The target is a DUF1934 domain-containing protein from Streptococcus.

Target sequence: MKIIIDNKIMMDQDIDMVHEEAHGEYKEKGDFSYLIYTNSEKERVILKFNASELTVTRFSKPQSIMKFEKDTFAPAQIPSPVGLQRLVTKTTQFALNQGDQELILHYQLLSHPEAEEALADYQMRLRWEA

Starting antibody Fv, numbered sequentially along each chain: VH: QVQLQESGPGLVKPSETLSLTCTVSGFSIKFGHSHWVRQAPGKGLEWLGVINFGGDHNYNTPFTSRLTISVDTSKNQFSLKLSSVTAADTAVYYCARQMVNYLPHWGQGTLVTVSS VL: EIVLTQSPDFQSVTPKEKVTITCRASQSVYVFLHWYQQKPDQSPKLLIKHGTKLASGIPSRFSGSGSGTDFTLTINSLEAEDAATYYCQQSGSVPWTFGQGTKLEIK

Here is the predicted structure of the unmutated complex.
Amino acid sequence: MKIIIDNKIMMDQDIDMVHEEAHGEYKEKGDFSYLIYTNSEKERVILKFNASELTVTRFSKPQSIMKFEKDTFAPAQIPSPVGLQRLVTKTTQFALNQGDQELILHYQLLSHPEAEEALADYQMRLRWEA
Amino acid sequence: QVQLQESGPGLVKPSETLSLTCTVSGFSIKFGHSHWVRQAPGKGLEWLGVINFGGDHNYNTPFTSRLTISVDTSKNQFSLKLSSVTAADTAVYYCARQMVNYLPHWGQGTLVTVSS
Amino acid sequence: EIVLTQSPDFQSVTPKEKVTITCRASQSVYVFLHWYQQKPDQSPKLLIKHGTKLASGIPSRFSGSGSGTDFTLTINSLEAEDAATYYCQQSGSVPWTFGQGTKLEIK
């Protein structure tokens, strides 16, 4: 299973484009789909998702967990130079197309739900193919 | 337009405390991470440490006993104190603003000389 | 601590030439390797982020390549204004570290 992640990151006046490819496994359990792969840092990553939510677990030390929920806020813990930073995602587009094996996710990263400014804006496309 | 400006005494006596302030304008420091980097004359860049808006910090190993970085988000400032200085601490001191995980914005630098 | 070793330490170059500077990390930094330019009496200026991505406002003659432990900064068709010291910097692990620098001079 080939896994393809394209992420457009908009921060300040900069735009950063990240393209990742990996080989991994696709599984279904209950109402969730799972993509499981090893990243280039040799850490296991689990993407757990359905039509309304995505959880990204990166098995770093300590673990990094990012949650996304369609049209709302969700918690995130991400690595930073001072340790894990507790943040919030605000998802503005969440579109799963199972037939095309594609998830479109647009979100903002916030310091807290009431923040007036986002830390960054993200436009992510997740695809998987046999 | 983001600007960072270092300020503080340019001359410090040995064994005393070096103290600098970085004033940031055109951008709020309450979302990100603020760094100090120094450069001894004719030498390379040396990362000193980082602080976030909430006061969490990390210092480069040689400086853990002497370095204090502080933040004042209401003044849009962060600061550096380095205690028990010697001639080896003579350097240009830069403050820098992290975006994502790189440093796109730097102050102009201020030379601090440690001399009797 | 991740040590970054640049090569060469110094290079004297002619305008219009292609210049290559390498940075080797003692451990993998994935793509978290960035390049800075520092002209005399100036602060560092970000050129390349994440190994390959041009920073805002940087001329297209600059490019970066590599991932993991081996990275390259390339200047295609060198300009006289490119005389400077170039540093790589990693943000994959704390403490953040810089390479020792590569000084370019124009003949």

All structures and effects on binding described here are computed predictions, not laboratory measurements.

## Candidate 1

Q: Heavy-chain Asn58 hydrogen-bonds to the backbone of target Pro81, and light-chain His50 grazes target Asp16. Does heavy-chain Asn58→Tyr / light-chain His50→Arg weaken binding?

A: Yes, it is predicted to, so the starting design remains the template, the best design so far. The variant cannot be placed reliably on the target, and neither mutation can be blamed alone.

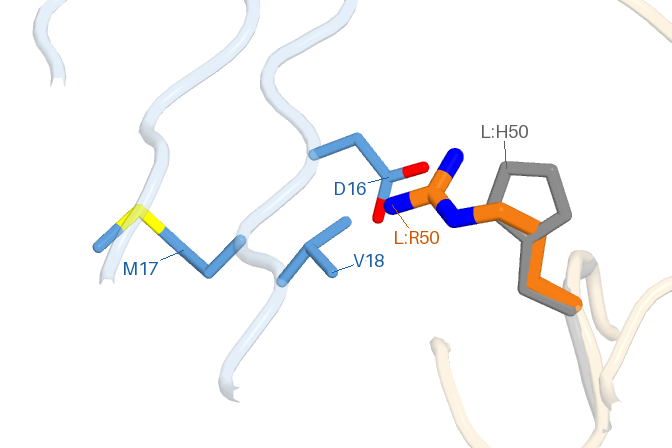
Light-chain His50→Arg is overlaid on the template's pose, with the old side chain gray, the new one orange, and target Asp16, Met17 and Val18 blue. Only one of the repeated predictions is pictured each time, with dashes for its possible hydrogen bonds; the description keeps to bonds found in a majority of the models.

## Candidate 2

Q: Heavy-chain His33 rests against target Pro81 and Val82 and hydrogen-bonds to Gln85, while light-chain Tyr30 meets target Glu41. Does His33→Gly / Tyr30→Asn impair binding?

A: No, predicted binding is left intact, and the template stays. Asn30 still meets Glu41, but Gly33 makes no lasting contact, suggesting that the histidine's interactions are dispensable.

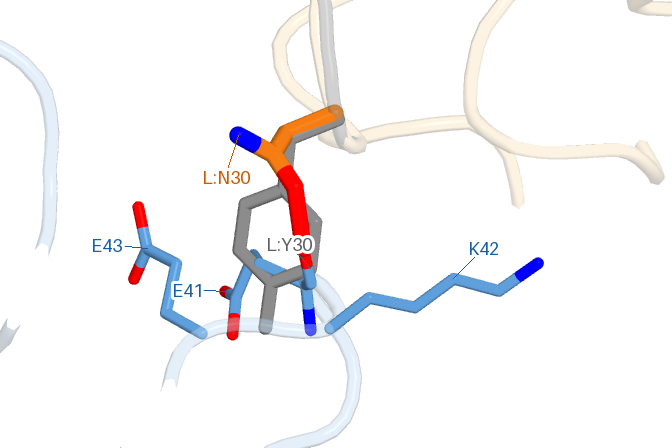
Light-chain Tyr30→Asn appears in the variant's pose beside target Glu41, Lys42 and Glu43.

## Candidate 3

Q: Heavy-chain Asn58→Ile changes only the hydrogen-bond partner of target Pro81. Is this variant predicted to bind less well than the template?

A: Yes, weaker binding is predicted, and the mutation is dropped. No dependable pose emerges, but isoleucine's side chain cannot hydrogen-bond, which may explain the loss.

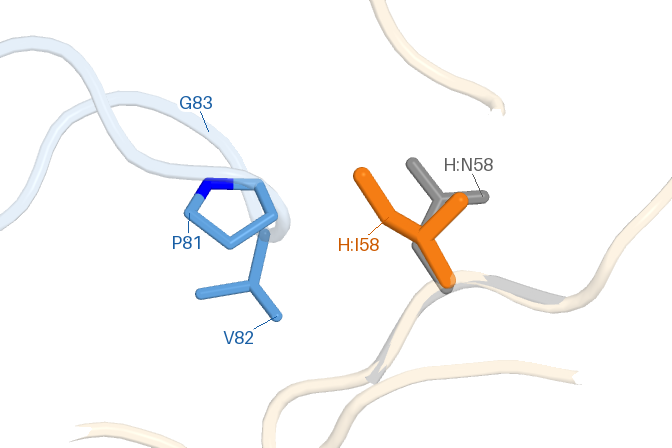
Heavy-chain Asn58→Ile is overlaid on the template's pose near target Pro81, Val82 and Gly83.

## Candidate 4

Q: Light-chain Lys49, in the framework, brushes target Ile15 and Asp16. What does Lys49→Asn do to binding?

A: Nothing notable; computed binding holds steady and the template is unchanged. Asn49 has no persistent contact, while heavy-chain Arg97 gains a salt bridge to target Asp14, perhaps offsetting a small loss.

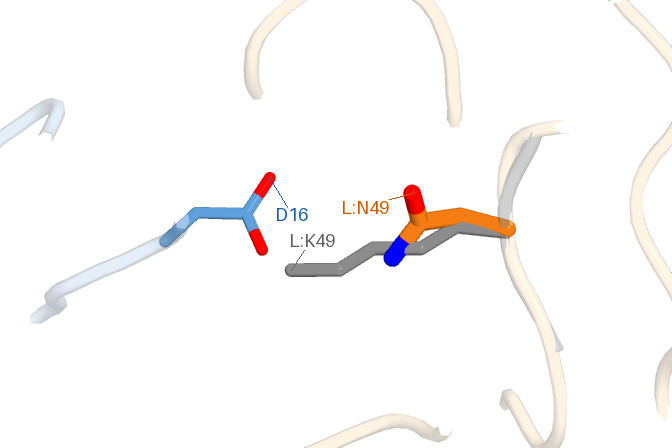
Light-chain Lys49→Asn appears in the variant's pose with target Asp16.

## Candidate 5

Q: Heavy-chain Val50, in CDR-H2, sits against target Pro81 and Val82. Is the Val50→Thr variant worse at binding than the template?

A: Yes, it is predicted to be far worse, so valine stays. The new contacts are uncertain. Threonine is about valine's size, so the likely trouble is a hydroxyl facing two nonpolar side chains.

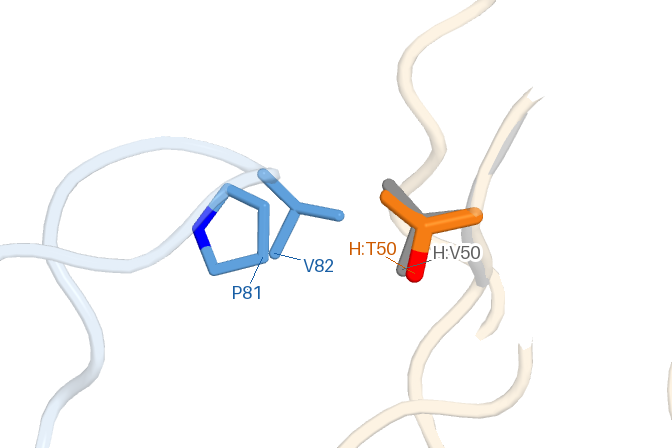
Heavy-chain Val50→Thr is overlaid on the template's pose beside target Pro81 and Val82.

## Candidate 6

Q: Heavy-chain Asn58→Asp turns the amide bonded to target Pro81 into a carboxylate. Is this neutral for binding?

A: No, it is modelled as severely detrimental and is discarded. The pose is unresolved. Proline's backbone can only accept a hydrogen bond, and aspartate, like isoleucine, probably lacks the necessary donor; its charge may add a further cost.

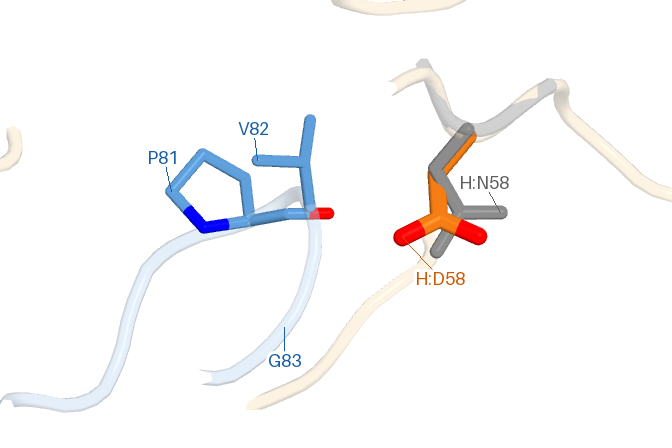
Heavy-chain Asn58→Asp is overlaid on the template's pose near target Pro81, Val82 and Gly83.

## Candidate 7

Q: Heavy-chain Asn52, in CDR-H2, lies against target Val82. Does Asn52→Glu weaken binding?

A: Yes, predicted binding falls sharply, and the template stands. No trustworthy arrangement is found, but a longer, charged side chain plausibly fits poorly beside this nonpolar loop.

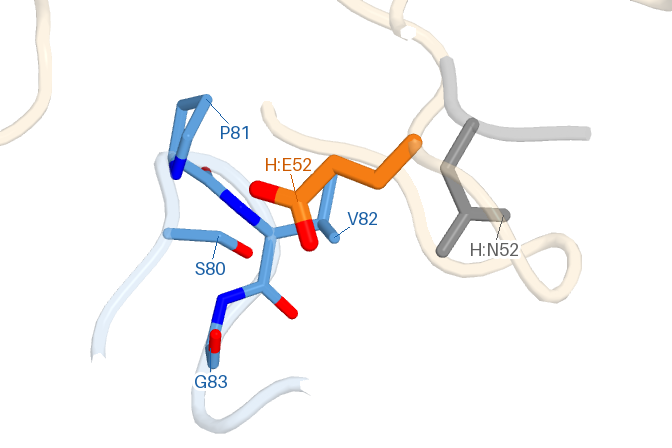
Heavy-chain Asn52→Glu is overlaid on the template's pose beside target Ser80 through Gly83.

## Candidate 8

Q: Heavy-chain Met99, in CDR-H3, contacts target Met11. Does Met99→Phe impair binding?

A: No, it greatly improves predicted binding, and this candidate becomes the template. Phe99 reaches target Ile9, Met11, Asp14, Ile15 and Asp16; its broad, rigid ring probably covers these strands better than methionine does. Elsewhere, heavy-chain Phe31, Phe53 and His105 gain contacts with target Ala118, Leu119 and Asp14 respectively, while heavy-chain Gln98 leaves target Pro81.

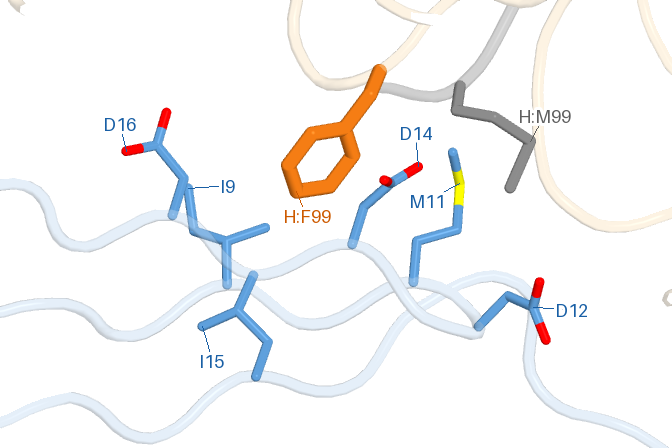
Heavy-chain Met99→Phe is shown among target Ile9, Met11, Asp12, Asp14, Ile15 and Asp16.

## Candidate 9

Q: Heavy-chain Phe31 touches target Met11, Glu117, Ala118 and Leu119, while heavy-chain Phe99 covers the strands around Met11. Is the Phe31→Asn / Phe99→Met variant expected to bind less well than the template?

A: Yes, weaker binding is expected, and neither mutation is kept. Asn31 retains only Leu119, and Met99 loses target Ile9 and Asp16, although heavy-chain Gln98 regains target Pro81. Candidate 8 points to losing Phe99 as a likely cause; the effect of Asn31 alone is unknown.

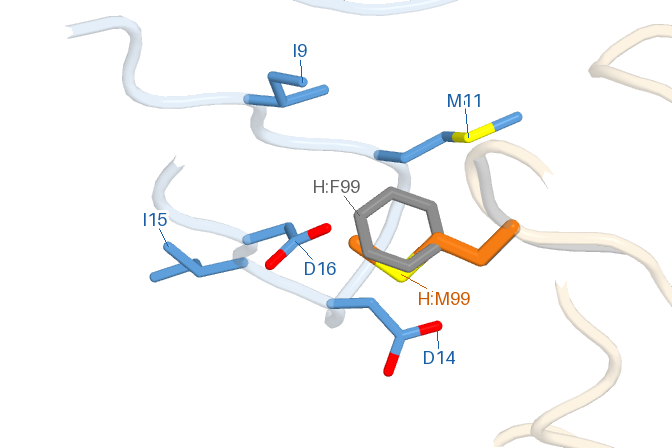
Heavy-chain Phe99→Met is shown with target Ile9, Met11, Asp14, Ile15 and Asp16.

## Candidate 10

Q: Heavy-chain Phe31, in CDR-H1, spans target Met11 and Glu117 through Leu119. What does Phe31→Ser do to binding?

A: It strengthens modelled binding and joins the template. Ser31 keeps Met11 and Leu119 and hydrogen-bonds to target Asp12, while heavy-chain Arg97 gains contact with Met11. A small hydroxyl donor may suit this acidic edge better than a bulky ring.

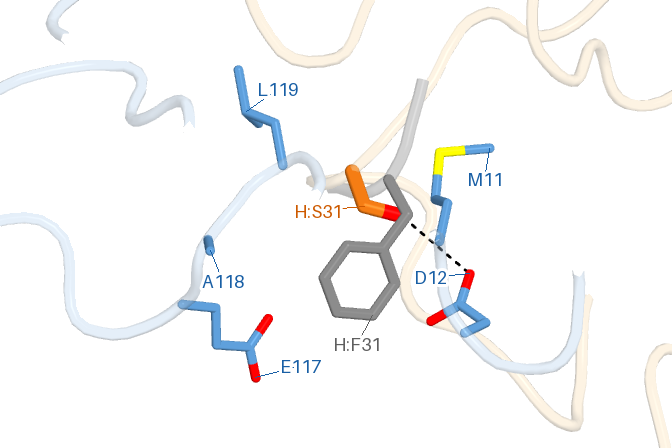
Heavy-chain Phe31→Ser is shown with target Met11, Asp12, Glu117, Ala118 and Leu119.

## Candidate 11

Q: Heavy-chain Gly54 has no regular target contact, and light-chain Phe32, in CDR-L1, leans on target Glu41. Is the Gly54→Met / Phe32→Lys variant worse at binding than the template?

A: No, it is predicted to be better, and both mutations enter the template. Lys32 forms a salt bridge with Glu41, though it also approaches positively charged target Arg58. Met54 finds no steady partner. The salt bridge is the likelier explanation, but neither mutation is tested alone.

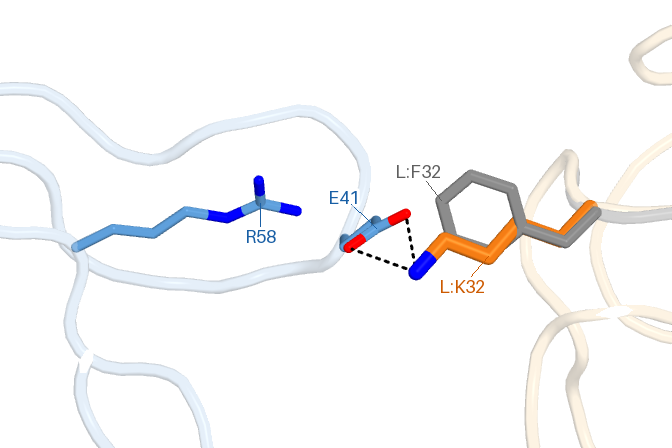
Light-chain Phe32→Lys is shown with target Glu41 and Arg58.

## Candidate 12

Q: Heavy-chain Ser28, in CDR-H1, hydrogen-bonds to target Glu117. Is Ser28→Gly neutral for binding?

A: Yes, it is computed to be neutral, and serine stays. Gly28 loses that bond and only skims target Asp12. Other shifts may compensate: heavy-chain His33 hydrogen-bonds to target Ser80, heavy-chain Gln98 meets target Pro81, and light-chain Lys32 no longer lies near target Arg58.

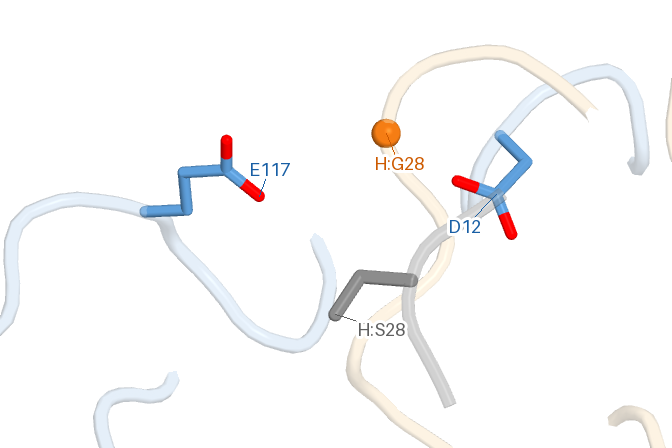
Heavy-chain Ser28→Gly appears in the variant's pose with target Asp12 and Glu117.

## Candidate 13

Q: Heavy-chain Gly26, in CDR-H1, scarcely reaches target Gln13. Does Gly26→Asn weaken binding?

A: No, predicted binding looks unaffected, and the template is retained. Asn26 makes the same faint contact, probably too peripheral to matter.

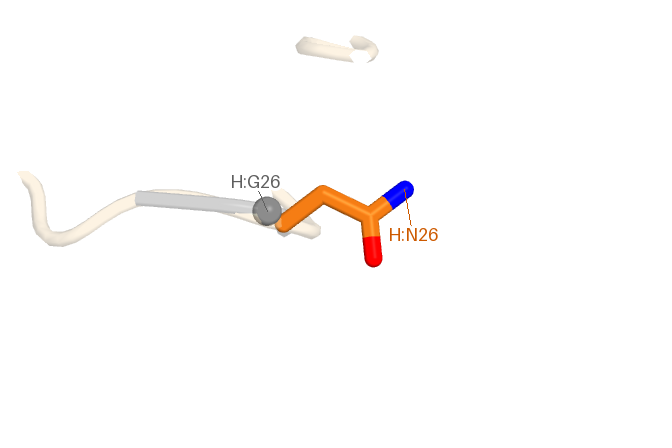
Heavy-chain Gly26→Asn is shown with no target residue close enough to draw.

## Candidate 14

Q: Heavy-chain His33 contacts target Pro81, Val82 and Gln85, while heavy-chain Pro104, in CDR-H3, grazes target Asp14. Does His33→Phe / Pro104→Leu impair binding?

A: No, modelled binding is left intact, and the pair is not adopted. Phe33 lies against target Ser80, Pro81, Val82 and Gln85 without histidine's hydrogen bond. Leu104 settles against Asp14, and light-chain Lys49 against target Asp16. These added contacts bring no evident benefit.

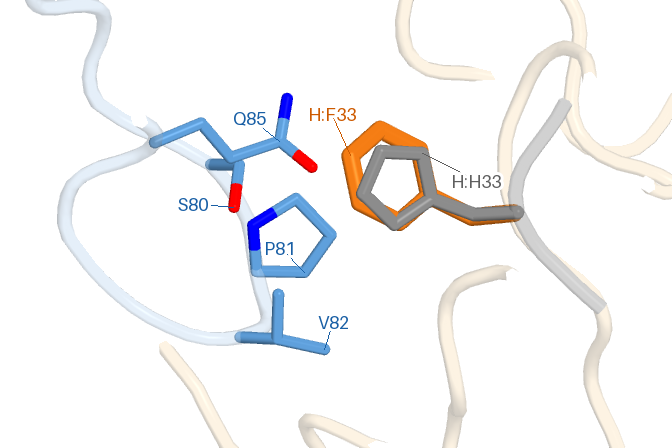
Heavy-chain His33→Phe is shown with target Ser80, Pro81, Val82 and Gln85.

## Candidate 15

Q: Heavy-chain His33→Phe alone replaces the ring beside target Pro81, Val82 and Gln85. Is this variant expected to bind less well than the template?

A: No, comparable binding is expected, so histidine stays. Phe33 again touches those residues and target Ser80. Light-chain Tyr30 gains target Lys42, while heavy-chain Ser31 loses target Met11 and its bond to Asp12. Gains and losses may cancel, and the earlier glycine variant also suggests that position 33 is tolerant.

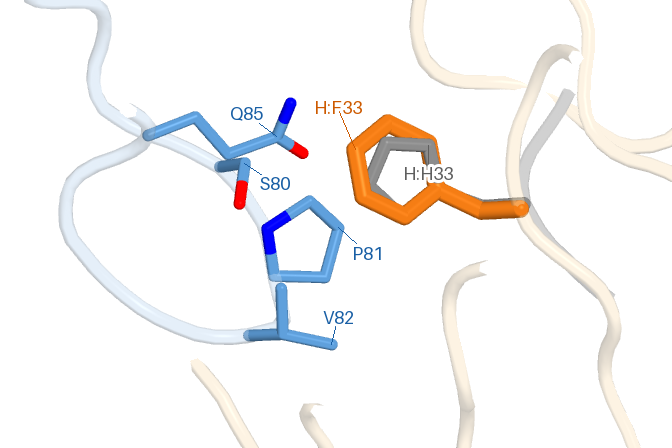
Heavy-chain His33→Phe appears beside target Ser80, Pro81, Val82 and Gln85.

## Candidate 16

Q: Heavy-chain Val100, in CDR-H3, rests on target Ile9 and Asp16. What does Val100→Ile do to binding?

A: Nothing notable; predicted binding holds steady, and valine is retained. Ile100 touches the same residues, and light-chain Tyr30 picks up target Lys42. The extra carbon apparently adds little.

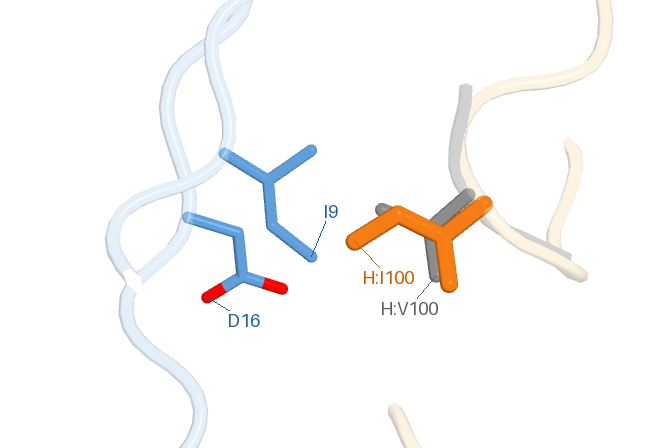
Heavy-chain Val100→Ile is shown with target Ile9 and Asp16.

## What this target wants

Candidate 11 ranks best overall, with far better predicted binding than the start. It carries heavy-chain Phe31→Ser / Gly54→Met / Met99→Phe and light-chain Phe32→Lys.

Final sequence: VH: QVQLQESGPGLVKPSETLSLTCTVSGFSIKSGHSHWVRQAPGKGLEWLGVINFMGDHNYNTPFTSRLTISVDTSKNQFSLKLSSVTAADTAVYYCARQFVNYLPHWGQGTLVTVSS VL: EIVLTQSPDFQSVTPKEKVTITCRASQSVYVKLHWYQQKPDQSPKLLIKHGTKLASGIPSRFSGSGSGTDFTLTINSLEAEDAATYYCQQSGSVPWTFGQGTKLEIK

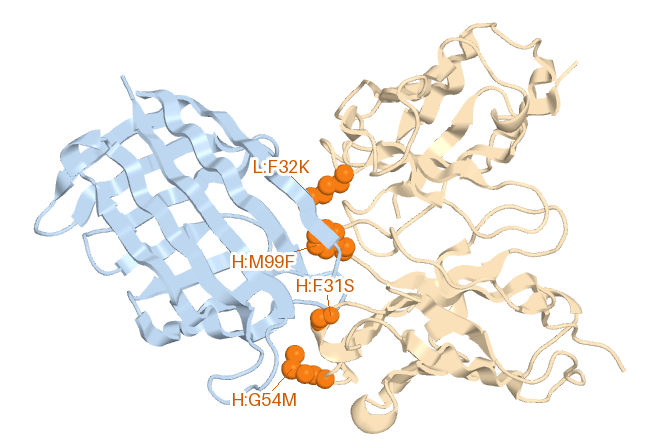
The final complex shows the target in pale blue and the binder in pale orange, with side chains that differ from the start as orange spheres.

The predictions favor a binder that grips two main patches. On the target strands around Ile9 and Met11, they prefer aromatic phenylalanine to methionine at heavy-chain position 99. At the target's Pro81–Val82 loop, they favor nonpolar Val50, compact, uncharged Asn52 and the amide donor of Asn58, all on the heavy chain. Light-chain Val94 and Trp96 also meet Pro81, though neither is varied.

Around these patches, the predictions favor donors and positive charges facing the target's acidic residues: heavy-chain Ser31 at Asp12 and, less certainly, light-chain Lys32 at Glu41. Heavy-chain positions 26, 28, 33 and 100 and light-chain position 49 tolerate the mutations tried. The changes to avoid, according to the predictions, cluster in heavy-chain CDR-H2: a hydroxyl at 50, a negative charge at 52 or 58, and loss of the amide at 58.